# Side-chain swaps in a minibinder against 8-oxo-dGTP diphosphatase

The site on this gammaproteobacterial 8-oxo-dGTP diphosphatase posed a mixed chemical problem: valine- and leucine-rich strands lay beside charged side chains and polar loops. A binder had to cover the nonpolar surface without stranding the polar groups around it. All structures and effects on binding described here were computed rather than measured.

Target sequence: MKQVLVTAAAILNSKGELLIAKRPDDKHQGGLWEFPGGKVEAGEEILTALDRELFEELGIKTLAAKPLIKVSHDYLDKSVVLDVWVVTEFSGKAEGREGQEVRWIVHSDIDSYTFPAANLPIIEAFKNYIGENLG

Starting 78-residue binder: MLEEELMEKLFEVMEENEKEIKKEAKRTGKSPSTVLMEYAGKRIKKEGNKELLEYFEKMLKEKKFSPAIELFLYALDR

Co-folded model of the target and the binder:
């Protein structure tokens, strides 16, 4: 089965702030925010891919991560999977290394930002995580 | 099932035109998913599948693709 596998992270700092990134513009989807991450390469393990993507995009090294949500849809012999983690420990200072805007937000402000529709389950899972772990 | 037909068409068009879609996206600054939807619209119109074309155009205008299609389009742009 052909699979498209994407990994992404809800990155929390010691202040409980969430890191979000703004997608580079195209006219159709420019200006939307997203959770950092990217495609998992053939034969690459999920956490290896996540650490690679976060280093490339942000310059950080992942030290601790927990599963948050996996969203998948299968169609015939194909599937699309978005495998999302909470990153609670990292080293380095996050900055947009690929020209993207990055922003630390108070997690309760997440609804003030527009995300792709595919990220709505991530936002719900993140809110549940926060309620269970910070409330 | 128009949603299933559309999903199948999107996969087919992407598989058949992956290099061209990515090249055009880079050249124009459009996302790969935007270019894919343009290619798919042309393909559906050429094939004469009027019912699928009307469904596709409605979903584009309303931005109400199914969760499966939305996830596919999102993943293409990562």
């Amino acid at each position: 089965m052909k699979q498209v596998l994407v990994t992404a992270a809800a990155i929390l700092n010691s202040k409980g702030e969430l890191l979000i990134a703004k997608r580079p513009d195209d006219k159709h989807q420019g200006g939307l925010w997203e959770f950092p991450g990217g495609k998992v390469e053939a034969g690459e393990e999920i956490l290896t891919a996540l650490d690679r993507e976060l280093f490339e995009e942000l310059g950080i090294k992942t030290l601790a991560a927990k599963p948050l949500i996996k969203v998948s849809h299968d169609y015939l012999d194909k599937s699309v999977v978005l495998d999302v983690w909470v990153v609670t420990e990292f080293s380095g200072k996050a900055e947009g290394r690929e020209g993207q805007e990055v922003r630390w937000i108070v997690h309760s402000d997440i609804d003030s930002y527009t995300f792709p529709a595919a990220n709505l389950p991530i936002i719900e899972a993140f809110k549940n995580y926060i309620g269970e772990n910070l409330g | 099932m128009l949603e299933e037909e559309l999903m199948e068409k999107l996969f087919e068009v992407m598989e058949e035109n992956e290099k061209e879609i990515k090249k055009e996206a880079k050249r124009t600054g459009k996302s790969p998913s935007t270019v894919l939807m343009e290619y798919a619209g042309k393909r559906i119109k050429k094939e004469g599948n009027k019912e699928l074309l009307e469904y596709f155009e409605k979903m584009l205008k309303e931005k109400k693709f199914s969760p499966a299609i939305e996830l596919f389009l999102y993943a293409l742009d990562r």

Binder helix 1 initially lay against target Y75 and K78, helix 4 covered target V80 and L82, and the terminal R78 formed a salt bridge with target E34. Each trial was compared with the parent sequence, the best design up to that point.

## Trial 1: A75L/L76V

With A75L/L76V in helix 4, the complex was predicted to form more readily. Binder A75 had only grazed the target, whereas leucine packed against target V4, V6, V80, V81 and L82, probably filling vacant nonpolar space. Binder V76 added a backbone hydrogen bond to target K39. Both swaps were carried forward.

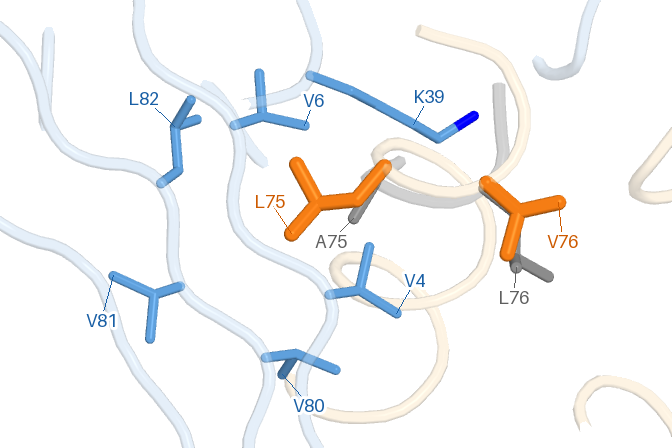
A75L/L76V near target V4, V6, K39 and V80, with old side chains gray, new ones orange and target residues blue. Only one of the repeated predictions is pictured each time, with dashes for its possible hydrogen bonds; the discussion ignores those that don't recur across predictions.

## Trial 2: F11W/L71V

With F11W/L71V, the binder appeared in the model to bind far less tightly. Tryptophan in helix 1 kept the contacts with target V4, K78 and V80 and added K2 and S79. In helix 4, however, the shorter valine lost target V71 and L82, which may have outweighed that gain.

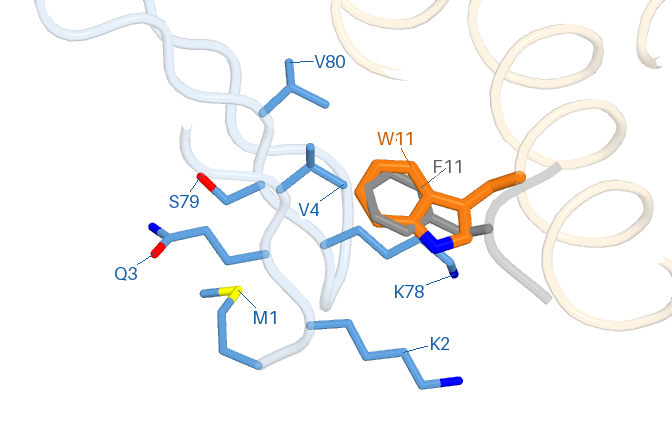
F11W near target K2, V4, K78 and V80.

## Trial 3: L73D/D77Q

Relative to the parent sequence, L73D/D77Q showed a large loss of predicted affinity. Binder L73 had lacked a stable contact, while aspartate bonded to target R23 and H28; Q77 only brushed the target. The binder shifted, and its F72 left target V4 and V80, suggesting that polar bonds came at the expense of nonpolar packing.

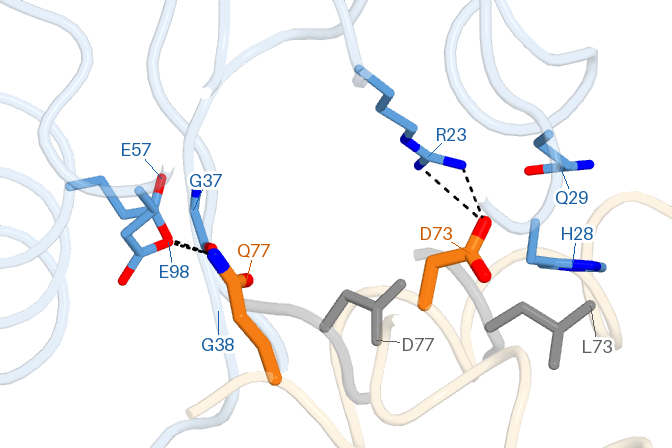
L73D/D77Q near target R23, H28 and G37, with the old binder laid onto the new pose.

## Trial 4: F11L/E15S/L71F/Y74R

After F11L/E15S/L71F/Y74R, the parent sequence remained by far the better predicted binder. The swaps altered side chains contacting target V4, M1, L82 and P116, respectively. No reliable placement emerged, so the loss could not be traced to particular contacts.

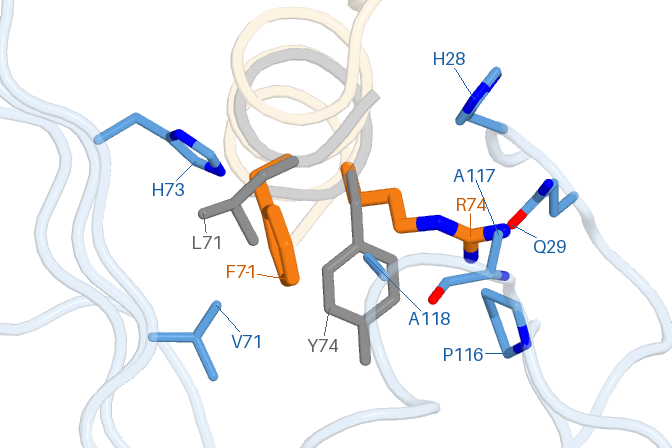
L71F/Y74R near target V71, H73 and P116, with the variant laid onto the earlier pose.

## Trial 5: E15W/L71V

With E15W/L71V, the complex was expected to form far less readily. Binder position 15 exchanged a hydrogen bond to the target M1 backbone for packing on target K2. Valine at binder position 71 again lost target L82, and this time V80 too, suggesting that it was too short.

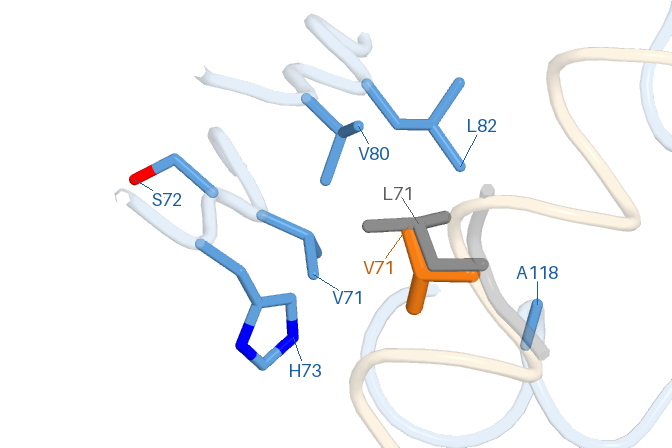
L71V near target V71, H73, V80 and L82.

## Trial 6: E70Q/L75I

With E70Q/L75I, modelled binding appeared far weaker. Binder position 70 went from no persistent contact to grazing target A117 and A118. Isoleucine kept target V4, V6 and V80 but lost V81 and L82, perhaps because branching nearer the backbone fitted less well than leucine's shape.

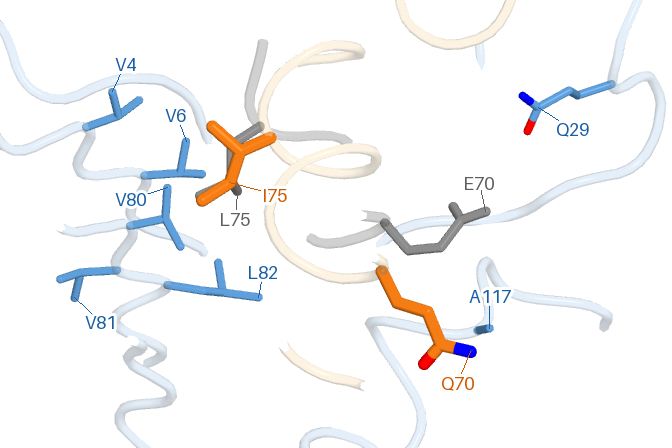
E70Q/L75I near target V4, V80, L82 and A117.

## Trial 7: M14L/S31A/P32V/F65P

Compared with the parent sequence, M14L/S31A/P32V/F65P showed a gain in predicted affinity. In a binder loop, S31 had skimmed target H28, whereas alanine packed on target K27. Binder position 14 lost target M1, and positions 32 and 65 made no lasting contact before or after. These contacts explained little of the gain. All four swaps were carried forward.

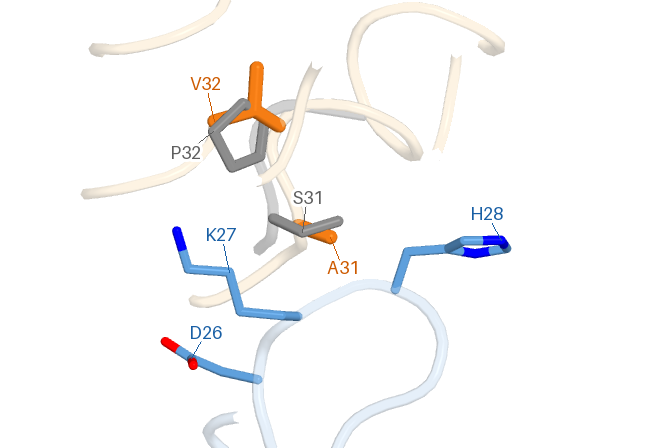
S31A/P32V near target D26, K27 and H28.

## Trial 8: E3Y/E4S/E70R/L71Y

After E3Y/E4S/E70R/L71Y, the parent sequence was computed to be much the better binder. The variant could not be placed with confidence. It had lost glutamates contacting target Y75 and Q29 and the leucine covering target V80 and L82, and any of these losses could have mattered.

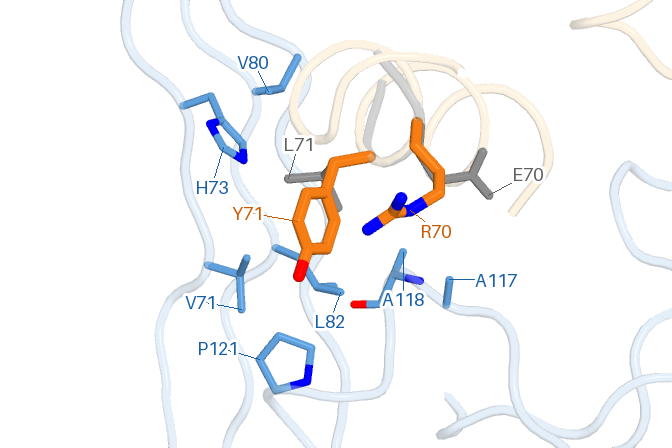
E70R/L71Y near target H73, L82 and A117, with the variant laid onto the earlier pose.

## Trial 9: M7V/Y74E/L75Q/D77F

With M7V/Y74E/L75Q/D77F, the complex was predicted to form far less readily, and its arrangement was uncertain. Binder M7 had contacted target Y75, and binder Y74 and D77 had made hydrogen bonds. Replacing binder L75 with a polar amide beside the target's valines was one plausible cost.

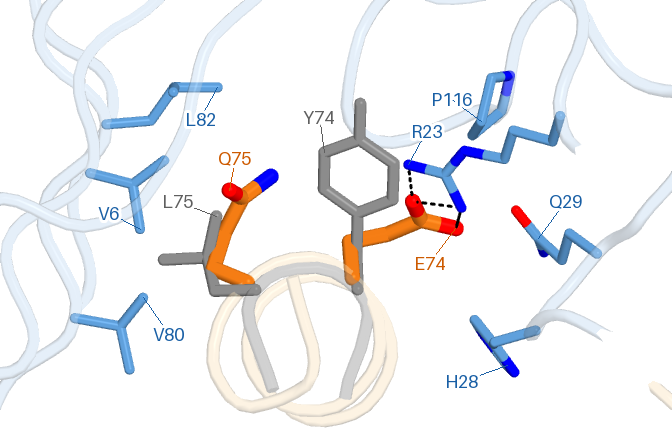
Y74E/L75Q near target V6, R23, V80 and P116.

## Trial 10: Y74I/D77T

With Y74I/D77T, the modelled binder appeared to bind much less tightly. Isoleucine gave up tyrosine's hydrogen bonds to target E34 and N119 and packed on target H28 and Q29. Threonine bonded to target R23 but lost aspartate's bond to the target H28 backbone. Either swap could have been responsible.

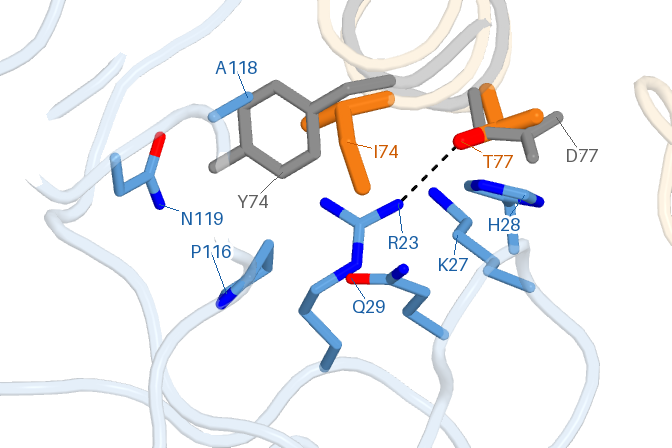
Y74I/D77T near target R23, H28, Q29 and N119.

## Trial 11: E15Q/P67H

Against the parent sequence, E15Q/P67H showed essentially no change in predicted affinity. Binder E15 had grazed target K2, while glutamine bonded to the target M1 backbone. Binder position 67 stayed marginal to target H73. Binder D77 lost hydrogen bonds, possibly offsetting the new one, and neither swap was kept.

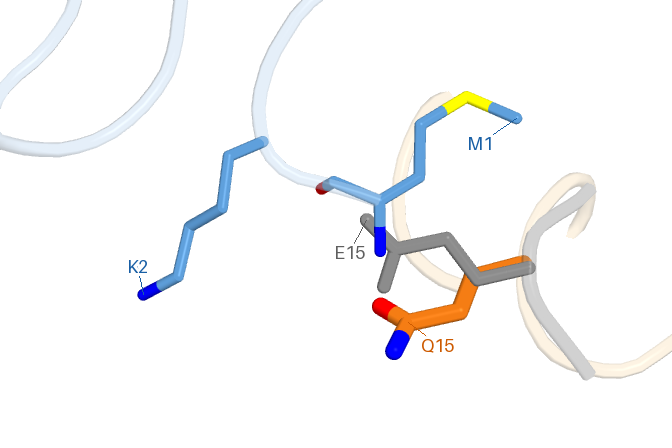
E15Q near target M1 and K2.

## Trial 12: E3K/F11I

After E3K/F11I, the parent sequence was expected to bind far better than the variant. Lysine lost glutamate's hydrogen bond to target Y75. Isoleucine touched target Y75 and K78 but left V4 and V80, which the broader phenyl ring had covered. Both swaps plausibly loosened helix 1.

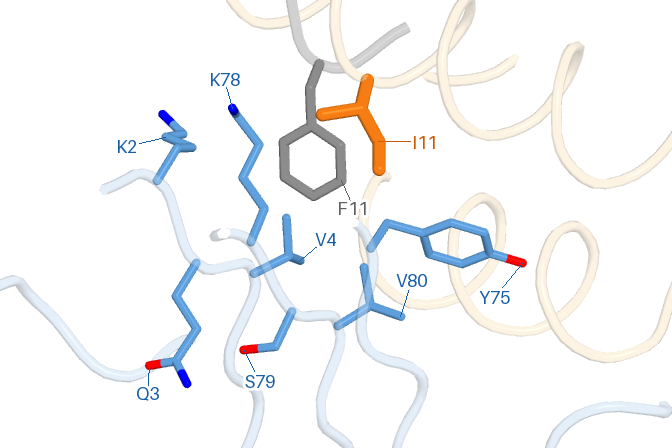
F11I near target V4, Y75, K78 and V80.

## Trial 13: A68G/Y74L

With A68G/Y74L, the complex was predicted to form more readily. Glycine retained only faint contact with target H73. Leucine lost tyrosine's bonds to target E34 and N119, but packed on target H28, Q29 and P116 and made a backbone hydrogen bond to target R23. Binder E70 and L73 also packed on target H28.

The tyrosine hydroxyl was therefore dispensable here. Isoleucine had made similar contacts in trial 10, so side-chain shape or the accompanying swaps presumably made the difference. Both swaps were carried forward.

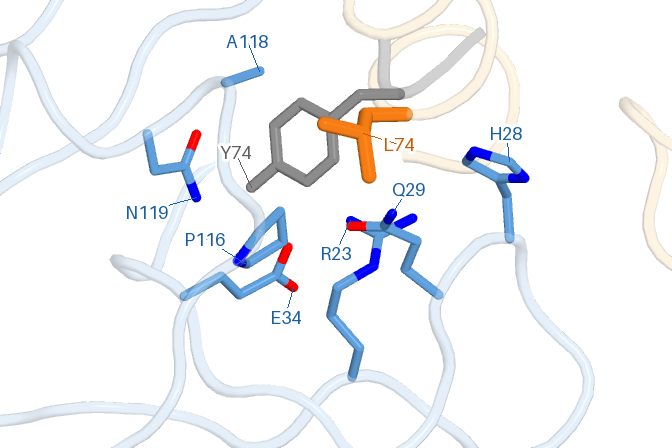
Y74L near target R23, H28, Q29 and P116.

## Trial 14: E15K/E70D/L73Y/L75M

With E15K/E70D/L73Y/L75M, computed binding appeared far weaker, and no dependable complex was obtained. The swaps disturbed both binder L75 on the target strands and binder E70 and L73 at target H28. They also placed a lysine where E15 had grazed target K2 and K78. The cause remained unresolved.

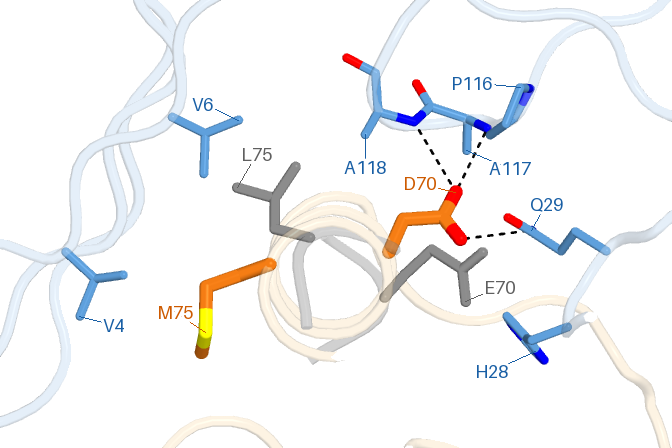
E70D/L75M near target V4, V6, H28 and Q29.

## Trial 15: M7W/L71F

Relative to the parent sequence, M7W/L71F showed a loss of predicted affinity. Tryptophan added target H73 and K78 to methionine's contacts, and phenylalanine traded target H73 for V71, S72 and A118. Binder F72 left target V4, hinting that the added bulk displaced neighbouring packing.

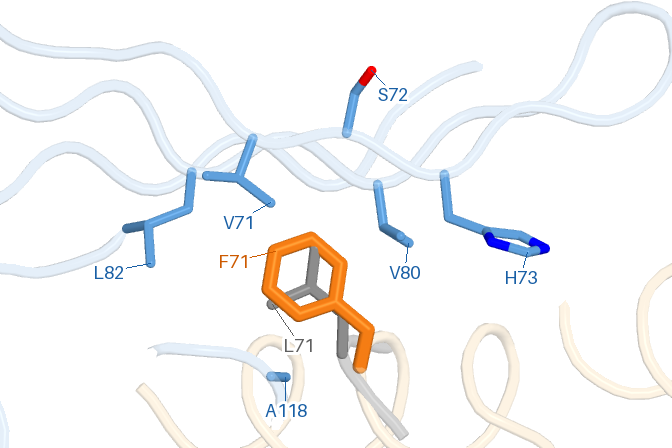
L71F near target V71, S72, L82 and A118.

## Trial 16: E3Y/V76E

After E3Y/V76E, the parent sequence stayed much the stronger predicted binder. Tyrosine lost glutamate's bond to target Y75. Binder E76 kept the backbone bond to target K39 and added a salt bridge, but binder M7 and L71 left target V80 and L82, respectively. The ion pair apparently did not compensate.

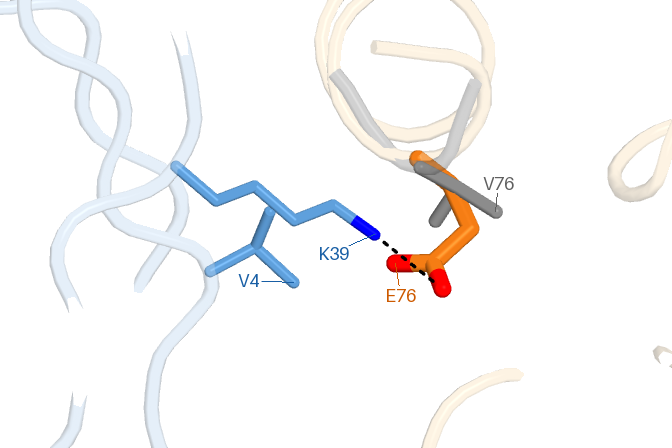
V76E near target V4 and K39.

## Trial 17: E15I/L71W

With E15I/L71W, the complex was expected to form far less readily. Isoleucine packed on target K2, which glutamate had only brushed. Tryptophan kept leucine's contacts and added target V71, A118 and I122, while binder A31 left target K27. The contacts did not explain so large a loss, although crowding was possible.

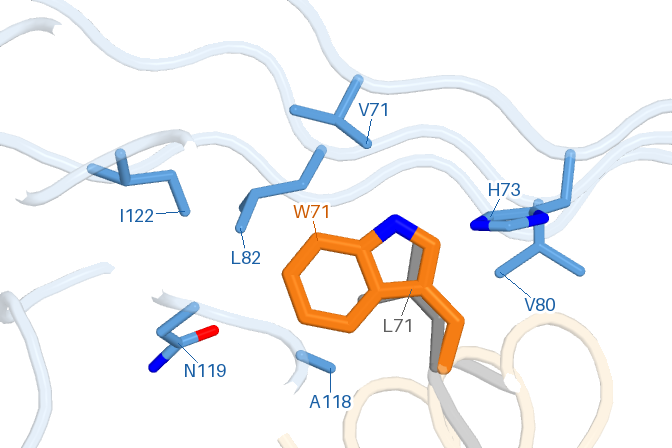
L71W near target V71, L82, A118 and I122.

## Trial 18: E3I/I69L/L74F/V76I

With E3I/I69L/L74F/V76I, the binder appeared in the model to bind less tightly. Binder I3 could not hydrogen-bond to target Y75, and position 69 stayed peripheral. Phenylalanine traded target R23, H28 and Q29 for A118 and N119, while binder I76 exchanged the bond to target K39 for packing on V4. The lost hydrogen bonds may have outweighed the new packing.

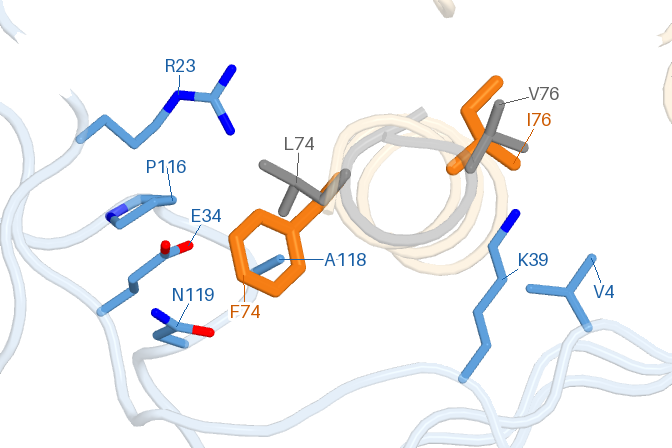
L74F/V76I near target R23, K39, P116 and A118.

## The best design

The best design came from trial 13 and carried M14L/S31A/P32V/F65P/A68G/Y74L/A75L/L76V. It was predicted to bind far better than the starting binder, with a confidently modelled interface.

Final sequence: MLEEELMEKLFEVLEENEKEIKKEAKRTGKAVSTVLMEYAGKRIKKEGNKELLEYFEKMLKEKKPSPGIELFLLLVDR

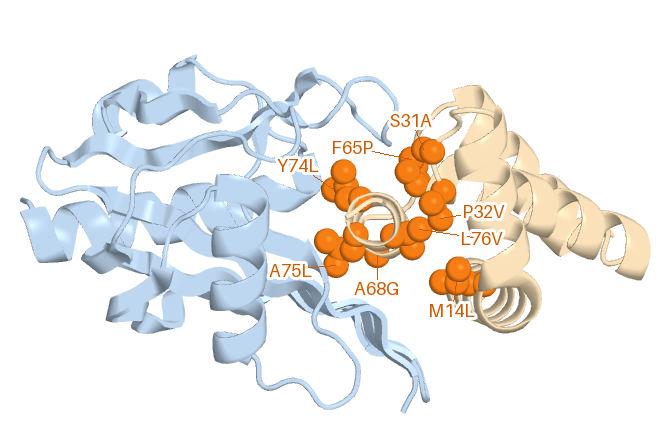
The whole final complex, with the target pale blue, the binder pale orange and side chains differing from the start as orange spheres.

## What the predictions favored

Because swaps always came in groups, preferences at single positions remained inferences. The predictions favored a nonpolar core of binder L71, F72 and L75 over target V4, V6, V80 and L82. In helix 1, they favored M7 and F11 alongside that core, with E3 accepting a hydrogen bond from target Y75.

At the polar edge, they favored binder L74 against target H28, Q29 and P116, flanked by hydrogen-bonding E70 and D77. Small nonpolar side chains accompanied gains at binder positions 31 and 76, near target K27 and K39. Binder R78 paired with target E34 in both the first and final designs, but was never varied.

The predictions argued against shortening or enlarging binder L71, replacing L75 with even similar side chains, removing the carboxylate at position 3, or adding salt bridges at the cost of core packing.